# An antibody Fv against a DUF5629 protein

The target is a DUF5629 domain-containing protein from Gammaproteobacteria, and the sequence used may be one domain of it. The site spans strands carrying both hydrophobic and charged side chains, along with the neighbouring loops.

Target sequence: MTTLATALESSDMLLIDGLHAFDFTFDANGLLIECMDGRDLKRWKFTAEQVAAAIGAGDEWRLNDDQGEHQLVCLSAVSSDDDDDDEDDYDDEAPDLEAPAER

Starting Fv: VH: QVQLVQSGAEVKKPGASVKVSCKASGYTFTTHEIHWVRQAPGQGLEWMGWIYPRSGDTNYAQKFQGRVTMTRDTSISTAYMELSRLRSDDTAVYYCARGPRLVPGNYLHYPRYWGQGTLVTVSS VL: DIQMTQSPSSLSASVGDRVTITCRASQSIDSFLNWYQQKPGKAPKLLIYAADTLQSGVPSRFSGSGSGTDFTLTISSLQPEDFATYYCQQGSDEPLTFGQGTKVEIK

The predicted pose of the binder on its target:
């Protein structure tokens, strides 16, 4: 049975309430998530019990701290790492692509 | 656990180049910035730049622009810093350090986990 | 470039003392100030980031405060293992810059 705890173990990226986490840590003391919102540091702490109570479908999860409900998105590097076809997506000048107009 | 292990000490003559390696383990190598910081004997810390291993994009301190090259090999989770045209005042301990994830809108840059350091001695 | 100035350059204190180190930025860096501890022959260790946030595993006797240009690292009750040099570092603008360091010696 998939839980947020197991999803976090395989996650390379985490979003909370639409913000990208520049760091997150899950251990026996719970889950710590850190984001920048503009130039403001935002931190969320969830106890191990709050993490265990999270409910999710796919890579989206909802969990609560003392301030309310938050939405997490857990992404793995495996699901996001294939770049073989990235030139096809935006390449109006396909060949050189790979090309001089590369970024 | 996050670990950064650097190559051993080097002795160089003025005008030579040095390439220091930094092998990372305990995390996904491609997701976090790698910073390079040096410390001359008895002196403070000096930031040299960072590399983002996924893309290979770099940002160098202006002082080192034109002399420093930062690269990586993602297949062996290793970052490299090469400093060319060495002078005696380049004698220092060179550190690699892992910074934060590179994410959209992230302006916070800080070396968090450090390698053990590599002494580079430049003497005539 | 943002210049970081620490004070004092060195100090001696006894075990149990409260120690305060200050750091001033040449322009506002909001709360983008980090503190490091470095022991002889070792790499720096992050103590505090974002001015007041304690890094995991760092003892609670360490604390940070400040915003804008003026920042303080405090050790509430100095221990023998706190003999080290302490550096502040701004992470607001590139190039990242460090203070010149504060050497803390235990009497």
């Amino acid at each position: 049975m998939t839980t947020l705890a197991t999803a976090l173990e395989s996650s390379d990226m985490l979003l909370i309430d639409g913000l990208h986490a520049f760091d997150f840590t899950f251990d026996a003391n719970g889950l710590l998530i850190e984001c920048m919102d503009g130039r403001d540091l935002k931190r969320w702490k969830f106890t191990a019990e709050q993490v265990a109570a999270a409910i999710g479908a796919g890579d989206e999860w909802r969990l609560n701290d003392d301030q309310g409900e938050h939405q997490l998105v857990c992404l793995s590097a495996v699901s996001s790492d294939d770049d073989d076809d990235d030139e096809d997506d935006y390449d109006d000048e396909a060949p050189d692509l790979e090309a001089p107009a590369e970024r | 656990q996050v670990q950064l292990v650097q190559s051993g000490a080097e002795v160089k003559k003025p005008g030579a180049s040095v390439k220091v390696s930094c092998k990372a383990s305990g995390y996904t190598f491609t997701t976090h910035e790698i910073h390079w910081v040096r410390q001359a004997p008895g002196q403070g810390l000096e930031w040299m730049g960072w590399i983002y291993p996924r893309s290979g994009d770099t940002n160098y301190a202006q002082k080192f622009q034109g002399r420093v090259t930062m690269t990586r090999d993602t297949s062996i989770s290793t970052a490299y810093m090469e400093l060319s045209r060495l002078r005696s005042d380049d004698t220092a301990v060179y550190y690699c350090a892992r910074g934060p994830r590179l994410v959209p809108g992230n302006y916070l840059h800080y070396p968090r986990y450090w390698g053990q350091g590599t002494l580079v001695t430049v003497s005539s | 470039d943002i210049q970081m100035t620490q004070s004092p350059s060195s100090l001696s204190a006894s075990v149990g003392d409260r120690v305060t180190i200050t750091c001033r930025a040449s322009q506002s860096i909001d709360s983008f100030l980090n503190w490091y501890q470095q022991k002889p022959g070792k790499a720096p260790k992050l103590l505090i980031y974002a001015a007041d946030t304690l890094q995991s595993g760092v003892p609670s006797r360490f604390s940070g405060s400040g915003s804008g240009t003026d920042f303080t690292l405090t050790i509430s009750s100095l221990q023998p293992e706190d003999f080290a040099t302490y550096y502040c570092q701004q992470g607001s603008d590139e190039p990242l810059t460090f203070g010149q360091g504060t050497k803390v010696e235990i009497k």

Numbering is sequential along each chain. All structures and binding outcomes here are computer predictions, and none is measured. Each step changes the parent sequence, meaning the best design so far.

At the start, heavy-chain CDR-H1 touches target Asp12, while CDR-H3 surrounds target Phe22 and reaches His20, Asp23, Glu34 and Met36. The light chain meets target Glu34, Met36, Arg39 and Arg43.

## CDR-H3 and the adjoining light-chain surface

Step 1 makes heavy-chain p.Tyr107Asn and p.Arg112Gly, and the binder is likely looser than the parent sequence. In the parent, Tyr107 only grazes target Gly38, but Arg112 forms salt bridges with target Asp23 and Glu34. Glycine cannot pair with those acids, a plausible cost, although the variant has no reliable pose to confirm it.

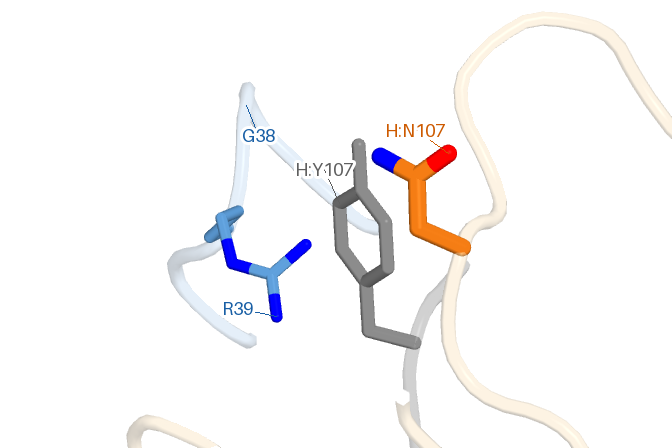
Heavy-chain p.Tyr107Asn near target Gly38 and Arg39, with the old side chain gray, the new one orange and target residues blue. In every panel, a dashed line is a polar contact in that particular model; a bond that most other predictions lack is treated as absent in the text.

In step 2, predicted binding for light-chain p.Tyr49Gln with p.Ala50Glu is far lower than for the parent sequence. Framework Tyr49 lies against target Glu34 and hydrogen bonds to it, while Ala50 brushes target Leu41. No dependable pose emerges. Losing the ring could hurt, as could placing an acid near a leucine and another acid.

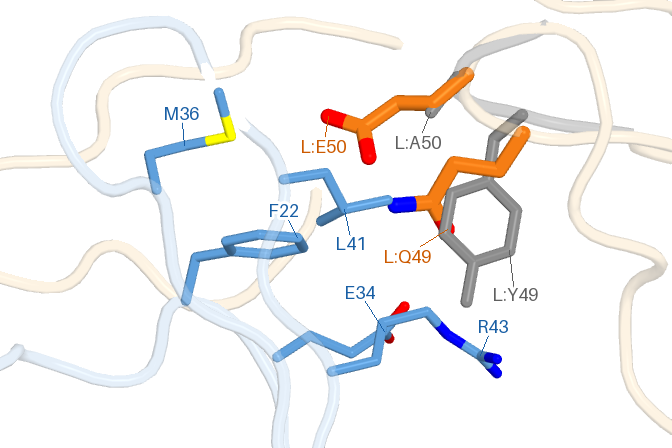
Light-chain p.Tyr49Gln and p.Ala50Glu, laid onto the earlier pose, near target Glu34, Leu41 and Arg43.

Under step 3, heavy-chain p.Pro104Ala with light-chain p.Tyr49Gly, the interface is expected to become much weaker. Pro104 rests on target His20 and presumably stiffens CDR-H3, and glycine removes the whole side chain that meets target Glu34. The variant cannot be placed with confidence.

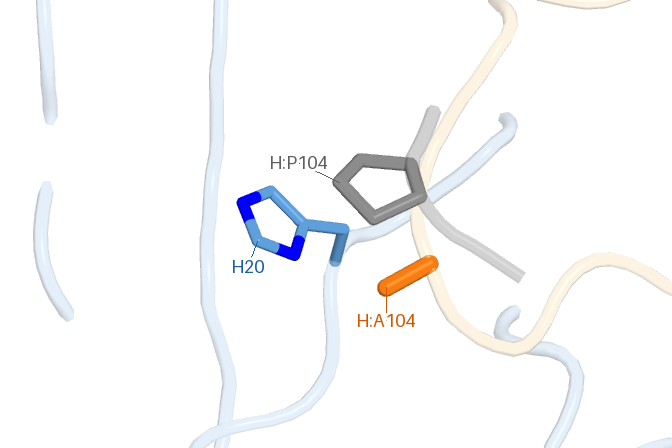
Heavy-chain p.Pro104Ala, laid onto the earlier pose, beside target His20.

Step 4 combines heavy-chain p.Pro100Arg with light-chain p.Phe32Tyr and p.Ser92Asp, and is predicted to bind far more weakly than the parent sequence. Originally Pro100 contacts target Phe22, Phe32 covers target Met36 and Arg39, and Ser92 hydrogen bonds to that arginine. A long, charged residue may fit poorly against Phe22, but with three changes and an uncertain pose, the cause stays open.

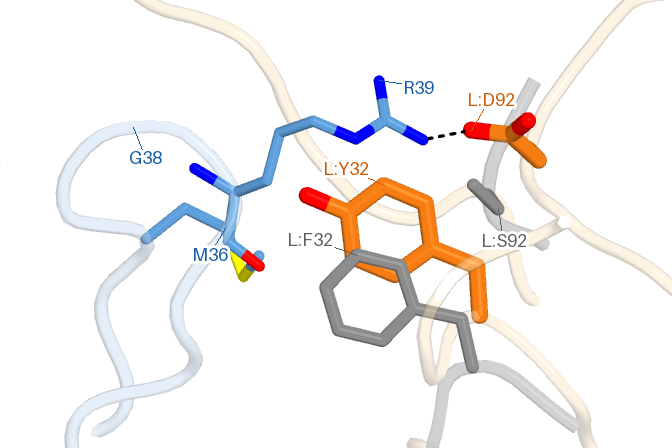
Light-chain p.Phe32Tyr and p.Ser92Asp near target Met36, Gly38 and Arg39.

Step 5, heavy-chain p.Tyr107Lys with light-chain p.Phe32His, gives a binder likely much looser than the parent sequence. Histidine offers target Met36 and Arg39 a smaller, more polar ring, and lysine brings positive charge near that arginine. Either could be unfavorable, and there is no trustworthy pose to decide between them.

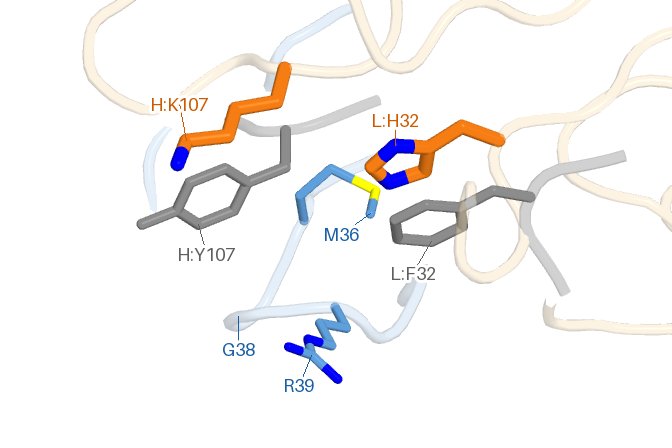
Light-chain p.Phe32His and heavy-chain p.Tyr107Lys near target Met36, Gly38 and Arg39.

For step 6, heavy-chain p.Pro104Gly with light-chain p.Tyr49Phe, computed binding strength is far below that of the parent sequence. Phenylalanine keeps the ring but lacks the hydroxyl that bonds to target Glu34, while glycine gives up proline's rigidity and its surface against target His20. The pose is unresolved, and the partner change prevents a clean test of the hydroxyl.

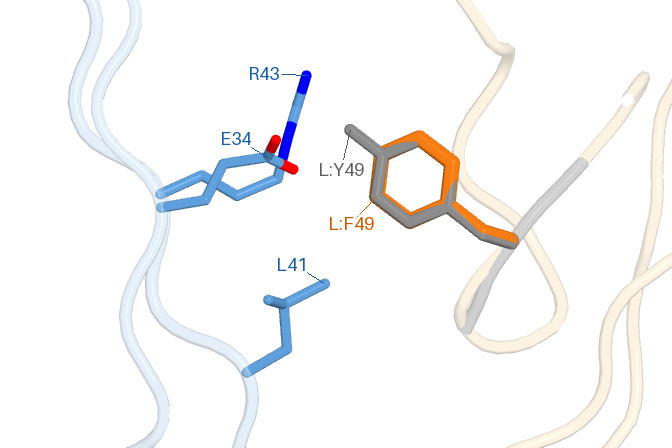
Light-chain p.Tyr49Phe, laid onto the earlier pose, near target Glu34, Leu41 and Arg43.

With step 7, heavy-chain p.Arg101Tyr and p.Pro104Glu, the modelled interface becomes much weaker. Arg101 hydrogen bonds to the backbone of target Asp12, pairs its own backbone with that of target Phe22, and lies against Phe22 and Phe24. A rigid tyrosine may be unable to do all this, and glutamate also replaces the proline on target His20. No clear pose results.

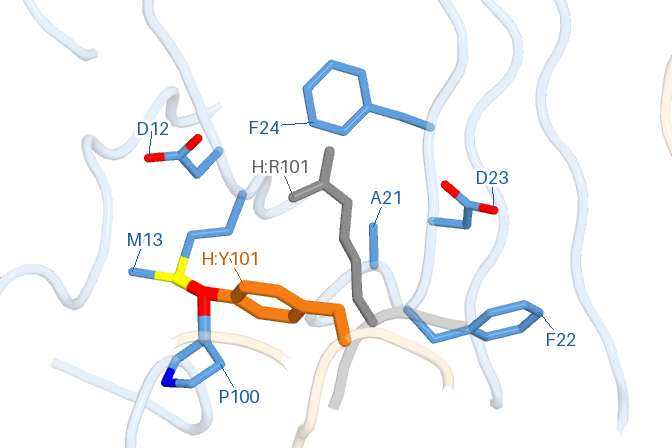
Heavy-chain p.Arg101Tyr near target Asp12, Met13, Phe22, Asp23 and Phe24.

The step 8 variant, heavy-chain p.Thr28Pro with p.Arg101Trp, is expected to show weaker binding than the parent sequence. Both original residues hydrogen bond to target Asp12. Proline has no donor to offer, and tryptophan lacks arginine's flexible reach, so that anchor may suffer, though the variant's placement is uncertain.

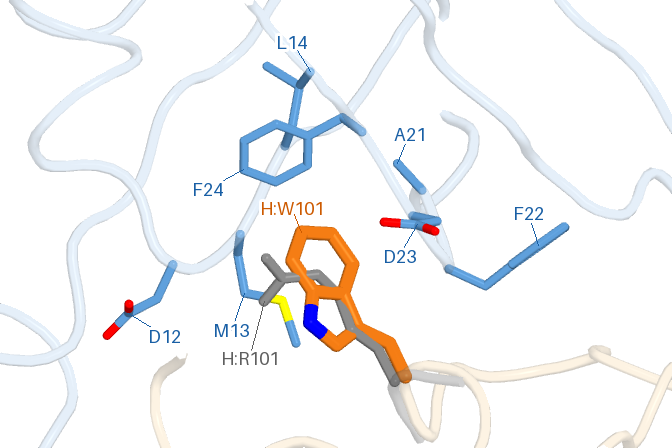
Heavy-chain p.Arg101Trp, laid onto the earlier pose, near target Asp12, Met13, Phe22 and Phe24.

## Around target Arg39 and Asp12

Step 9 makes light-chain p.Phe32Tyr and p.Ser92Trp, leaving the binder likely looser than the parent sequence. Both positions meet target Arg39, and Phe32 also covers target Met36. Added bulk could crowd the arginine while removing its serine partner, but no reliable pose shows this.

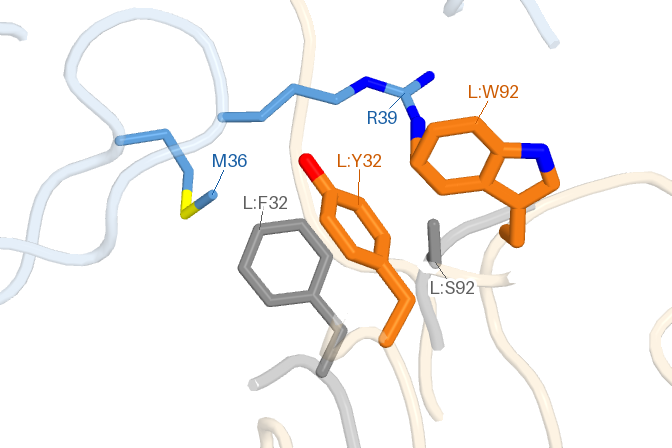
Light-chain p.Phe32Tyr and p.Ser92Trp beside target Met36 and Arg39.

In step 10, predicted binding for heavy-chain p.Thr31Ile with p.Tyr107Ile is higher than for the parent sequence. The pose shifts, and Ile31 keeps threonine's contact with target Asp12 while adding Met13. Ile107 settles against target Met36 and Arg39, where tyrosine only skimmed Gly38. Better nonpolar packing at either spot could explain the gain, and both changes carry forward.

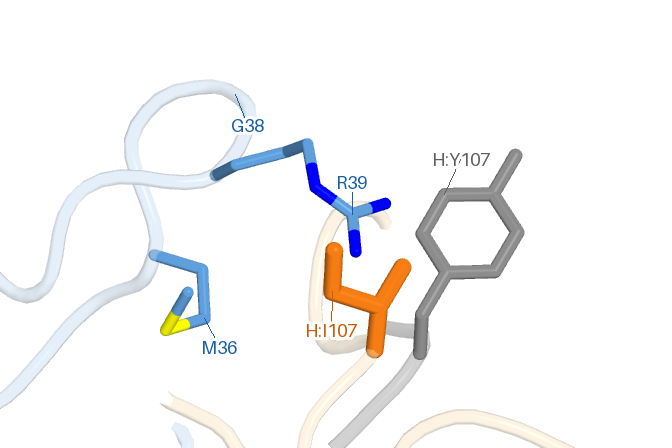
Heavy-chain p.Tyr107Ile near target Met36, Gly38 and Arg39, with the old binder laid onto the new pose.

Under step 11, heavy-chain p.Thr30Met with light-chain p.Ser92Asp, the interface is predicted to become stronger. Ser92 hardly reaches target Arg39 in this parent, whereas aspartate forms a salt bridge with it. Position 30 has no steady contact before or after, but the pose moves and heavy-chain Arg54 gains a hydrogen bond to the backbone of target Ala77. The charge pair is an appealing explanation, though untested alone and also available to the step 4 variant. Both changes join the parent sequence.

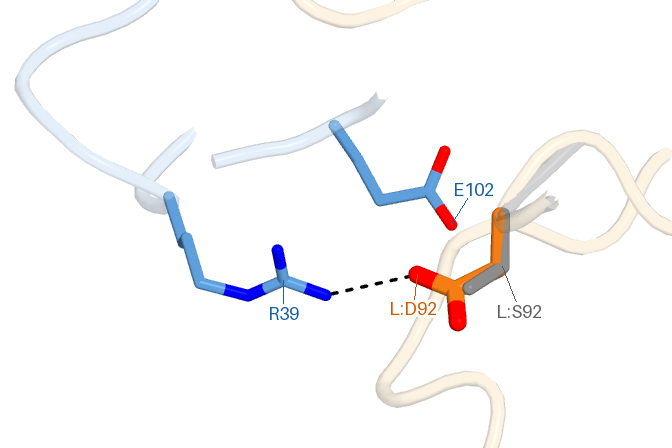
Light-chain p.Ser92Asp near target Arg39 and Glu102, with the old binder laid onto the new pose.

Step 12 combines heavy-chain p.Ile107Tyr and p.Leu108Arg with light-chain p.Asp93Lys, and is expected to bind more weakly than the parent sequence. Tyr107 trades close packing on target Met36 and Arg39 for glancing contacts. Arg108 loses leucine's hold on target Phe22 and Met36 and only brushes Arg39, while position 93 stays out of steady contact. The lost hydrophobic cover seems to outweigh new salt bridges from heavy-chain Arg98 and Arg112 to target Asp23 and Glu34.

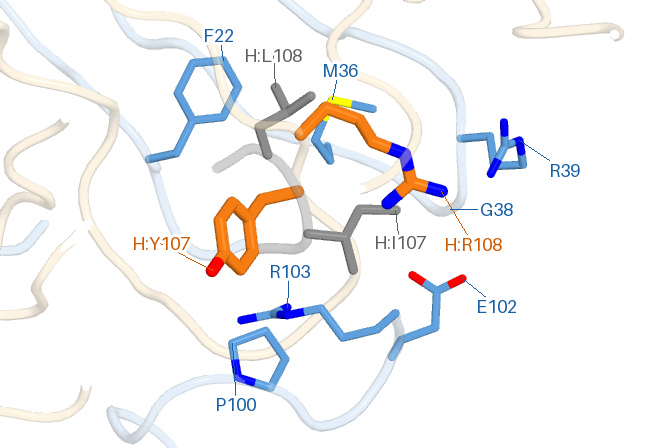
Heavy-chain p.Ile107Tyr and p.Leu108Arg near target Phe22, Met36, Gly38 and Arg39.

## Target Phe22 and the flanking contacts

Step 13, heavy-chain p.Asn106Glu with light-chain p.Thr53Phe, gives a binder likely on par with the parent sequence. Position 106 leaves target Phe22 to lie against Gly38 and form a salt bridge with Arg39. Phe53 adds target Leu41 to threonine's contact with Arg43. In the shifted pose, however, heavy-chain Ile107 loses target Met36 and Arg39, and heavy-chain Leu108 loses target Phe22. Gains and losses may cancel, and the parent stays.

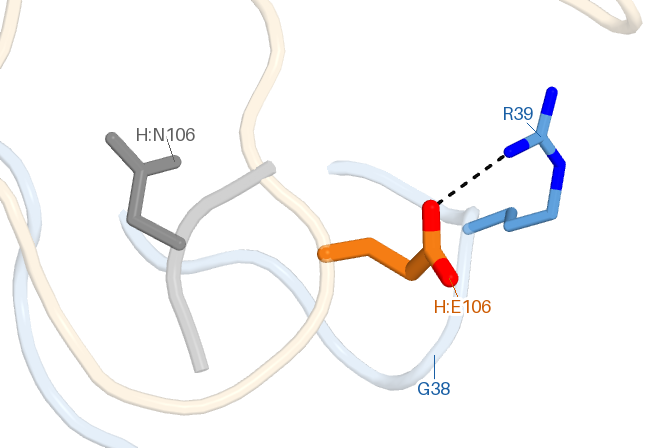
Heavy-chain p.Asn106Glu near target Gly38 and Arg39, with the old binder laid onto the new pose.

For step 14, heavy-chain p.Ile31Met with p.Pro100Ala, computed binding strength is lower than for the parent sequence. Position 31 moves from target Asp12 and Ala77 to Met13 and Tyr90, while Ala100 still touches target Phe22. As the pose shifts, heavy-chain Arg54 loses its bond to target Ala77, and heavy-chain Arg101 loses a salt bridge to target Asp23. Contacts gained elsewhere apparently do not compensate.

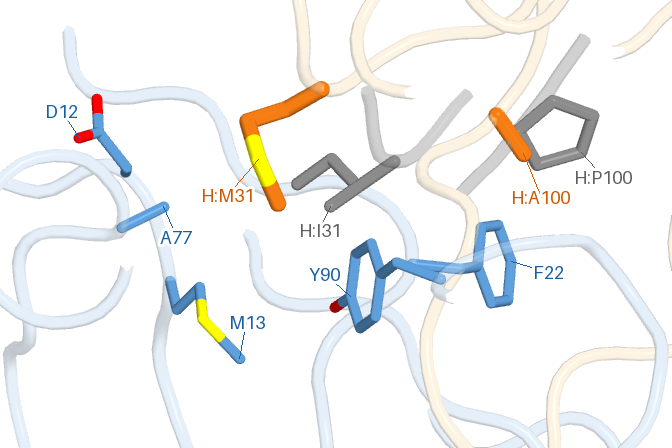
Heavy-chain p.Ile31Met and p.Pro100Ala near target Asp12, Met13, Phe22, Ala77 and Tyr90.

Under step 15, heavy-chain p.Asn106Glu and p.Tyr110Ile with light-chain p.Thr53Phe, the interface is predicted to become much stronger. Glu106 and Phe53 repeat their step 13 contacts, and Ile110 packs against target Phe22, which the parent's tyrosine scarcely touches. The pose adjusts: heavy-chain Arg98 pairs with target Asp23, and heavy-chain Arg101 exchanges target Asp12, Asp23 and Phe24 for Met13 and the Ala21 backbone.

Only p.Tyr110Ile separates this variant from step 13, so it accounts for the difference in this background. Tyr110 also reaches target Phe22 in step 13, which suggests that isoleucine's compact fit matters more than contact alone. All three changes carry forward.

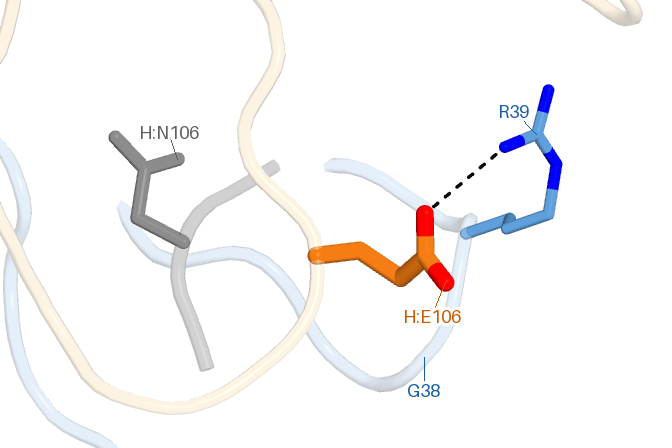
Heavy-chain p.Asn106Glu beside target Gly38 and Arg39, with the old binder laid onto the new pose.

The step 16 variant, heavy-chain p.Leu108Ile with light-chain p.Phe32Trp and p.Tyr49Glu, is expected to bind far more weakly than the parent sequence. Position 108 slides from target Met36 to Phe22, and heavy-chain Ile110 loses its contact there. Trp32 keeps target Met36 and Arg39 and adds Leu41. Glu49 forms a salt bridge with target Arg43, but gives up tyrosine's packing on Glu34 and Leu41 and sits close to the like-charged Glu34. Repulsion and disturbed packing are both plausible costs.

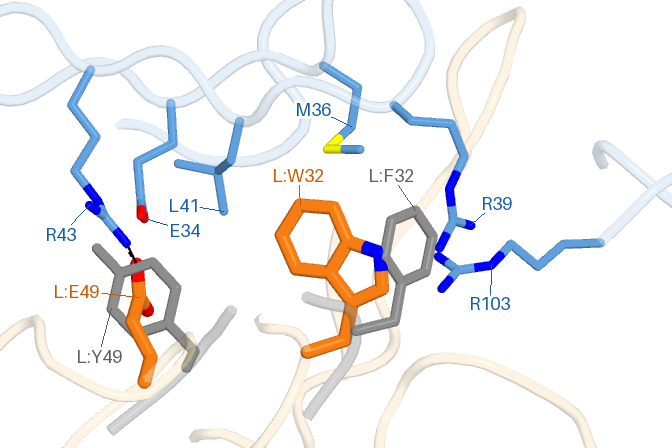
Light-chain p.Tyr49Glu and p.Phe32Trp near target Glu34, Met36, Arg39, Leu41 and Arg43.

Step 17 makes heavy-chain p.Arg54Val and p.Pro100Ile, and the binder is likely much looser than the parent sequence. Valine loses arginine's hydrogen bond to the backbone of target Ala77. Ile100 still meets target Phe22, but the pose shifts and heavy-chain Arg101 loses its bond to target Ala21. Proline may therefore matter for loop shape as well as contact.

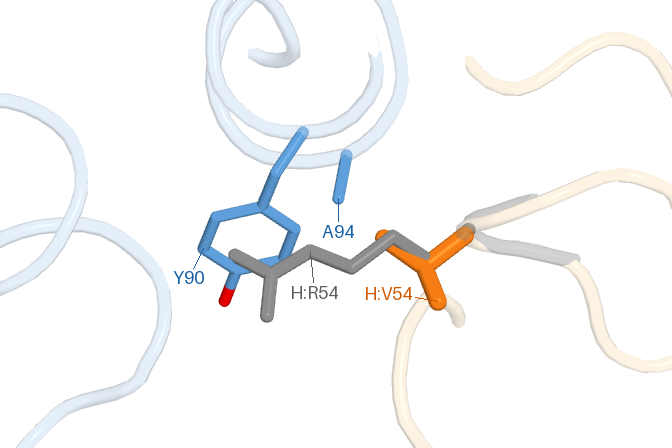
Heavy-chain p.Arg54Val with target Tyr90 and Ala94, with the old binder laid onto the new pose.

In step 18, predicted binding for heavy-chain p.Val103Leu with p.Arg112Tyr is far lower than for the parent sequence. Leu103 keeps target His20 but loses Phe22, and Tyr112 replaces salt bridges to target Asp23 and Glu34 with faint contacts. Heavy-chain Arg98 also loses target Asp23, and heavy-chain Arg101 returns to its earlier partners. As in step 1, removing the charge facing these acids is a likely contributor.

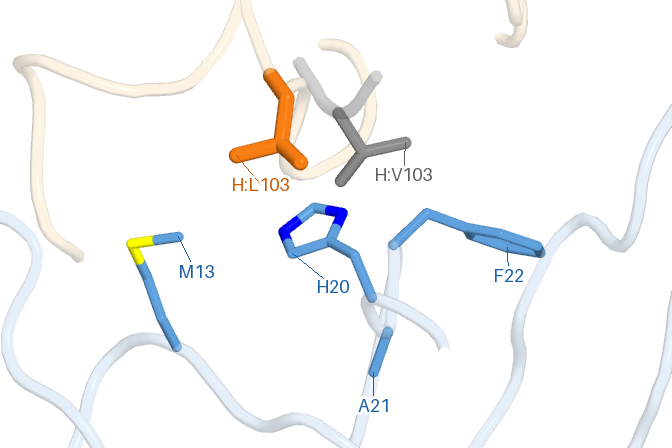
Heavy-chain p.Val103Leu near target Met13, His20, Ala21 and Phe22.

## The whole interface

The best design is the step 15 variant, with a confidently modelled interface and predicted binding far stronger than the start. It carries heavy-chain p.Thr30Met, p.Thr31Ile, p.Asn106Glu, p.Tyr107Ile and p.Tyr110Ile, plus light-chain p.Thr53Phe and p.Ser92Asp. In this pose Met30 rests on target Ala77 and Val78, while Ile107 is no longer among the main contacts.

Final Fv: VH: QVQLVQSGAEVKKPGASVKVSCKASGYTFMIHEIHWVRQAPGQGLEWMGWIYPRSGDTNYAQKFQGRVTMTRDTSISTAYMELSRLRSDDTAVYYCARGPRLVPGEILHIPRYWGQGTLVTVSS VL: DIQMTQSPSSLSASVGDRVTITCRASQSIDSFLNWYQQKPGKAPKLLIYAADFLQSGVPSRFSGSGSGTDFTLTISSLQPEDFATYYCQQGDDEPLTFGQGTKVEIK

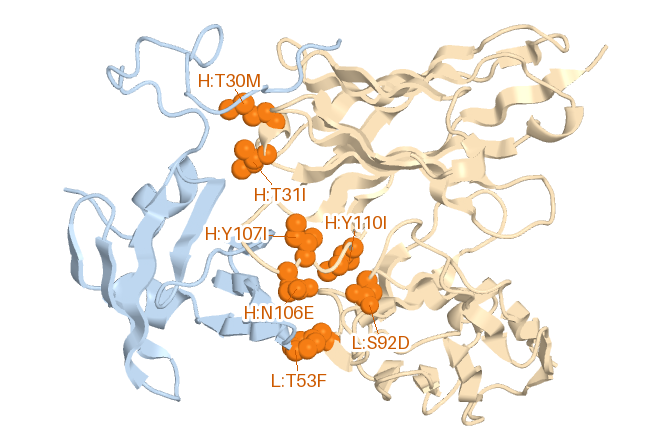
The final complex, with the target pale blue, the binder pale orange and side chains that differ from the start as orange spheres.

The predictions favor close, largely nonpolar packing around target His20, Phe22 and Met36. Heavy-chain Pro100, Val103, Pro104, Leu108 and Ile110 supply it with light-chain Phe32, while heavy-chain Arg101 bonds to the adjacent target backbone. Ile110 has the most direct support, since the other preferences rest on combined changes.

Around that centre, they favor complementary charges: heavy-chain Arg98 and Arg112 facing target Asp23 and Glu34, and heavy-chain Glu106 with light-chain Asp30 and Asp92 around target Arg39. Light-chain Tyr49 and Phe53 provide aromatic cover for target Leu41 and Arg43, with the tyrosine also bonding to Glu34. At the other edge, heavy-chain Thr28 and Arg54 offer hydrogen bonds to target Asp12 and Ala77, backed by hydrophobic side chains at heavy-chain positions 30 and 31.

They argue against an acid beside target Glu34, added positive charge near target Arg39, and removal of heavy-chain Arg101 or Arg112. Every variant replacing either CDR-H3 proline, light-chain Phe32 or light-chain Tyr49 is also predicted to bind more weakly, so these are best kept until tested singly.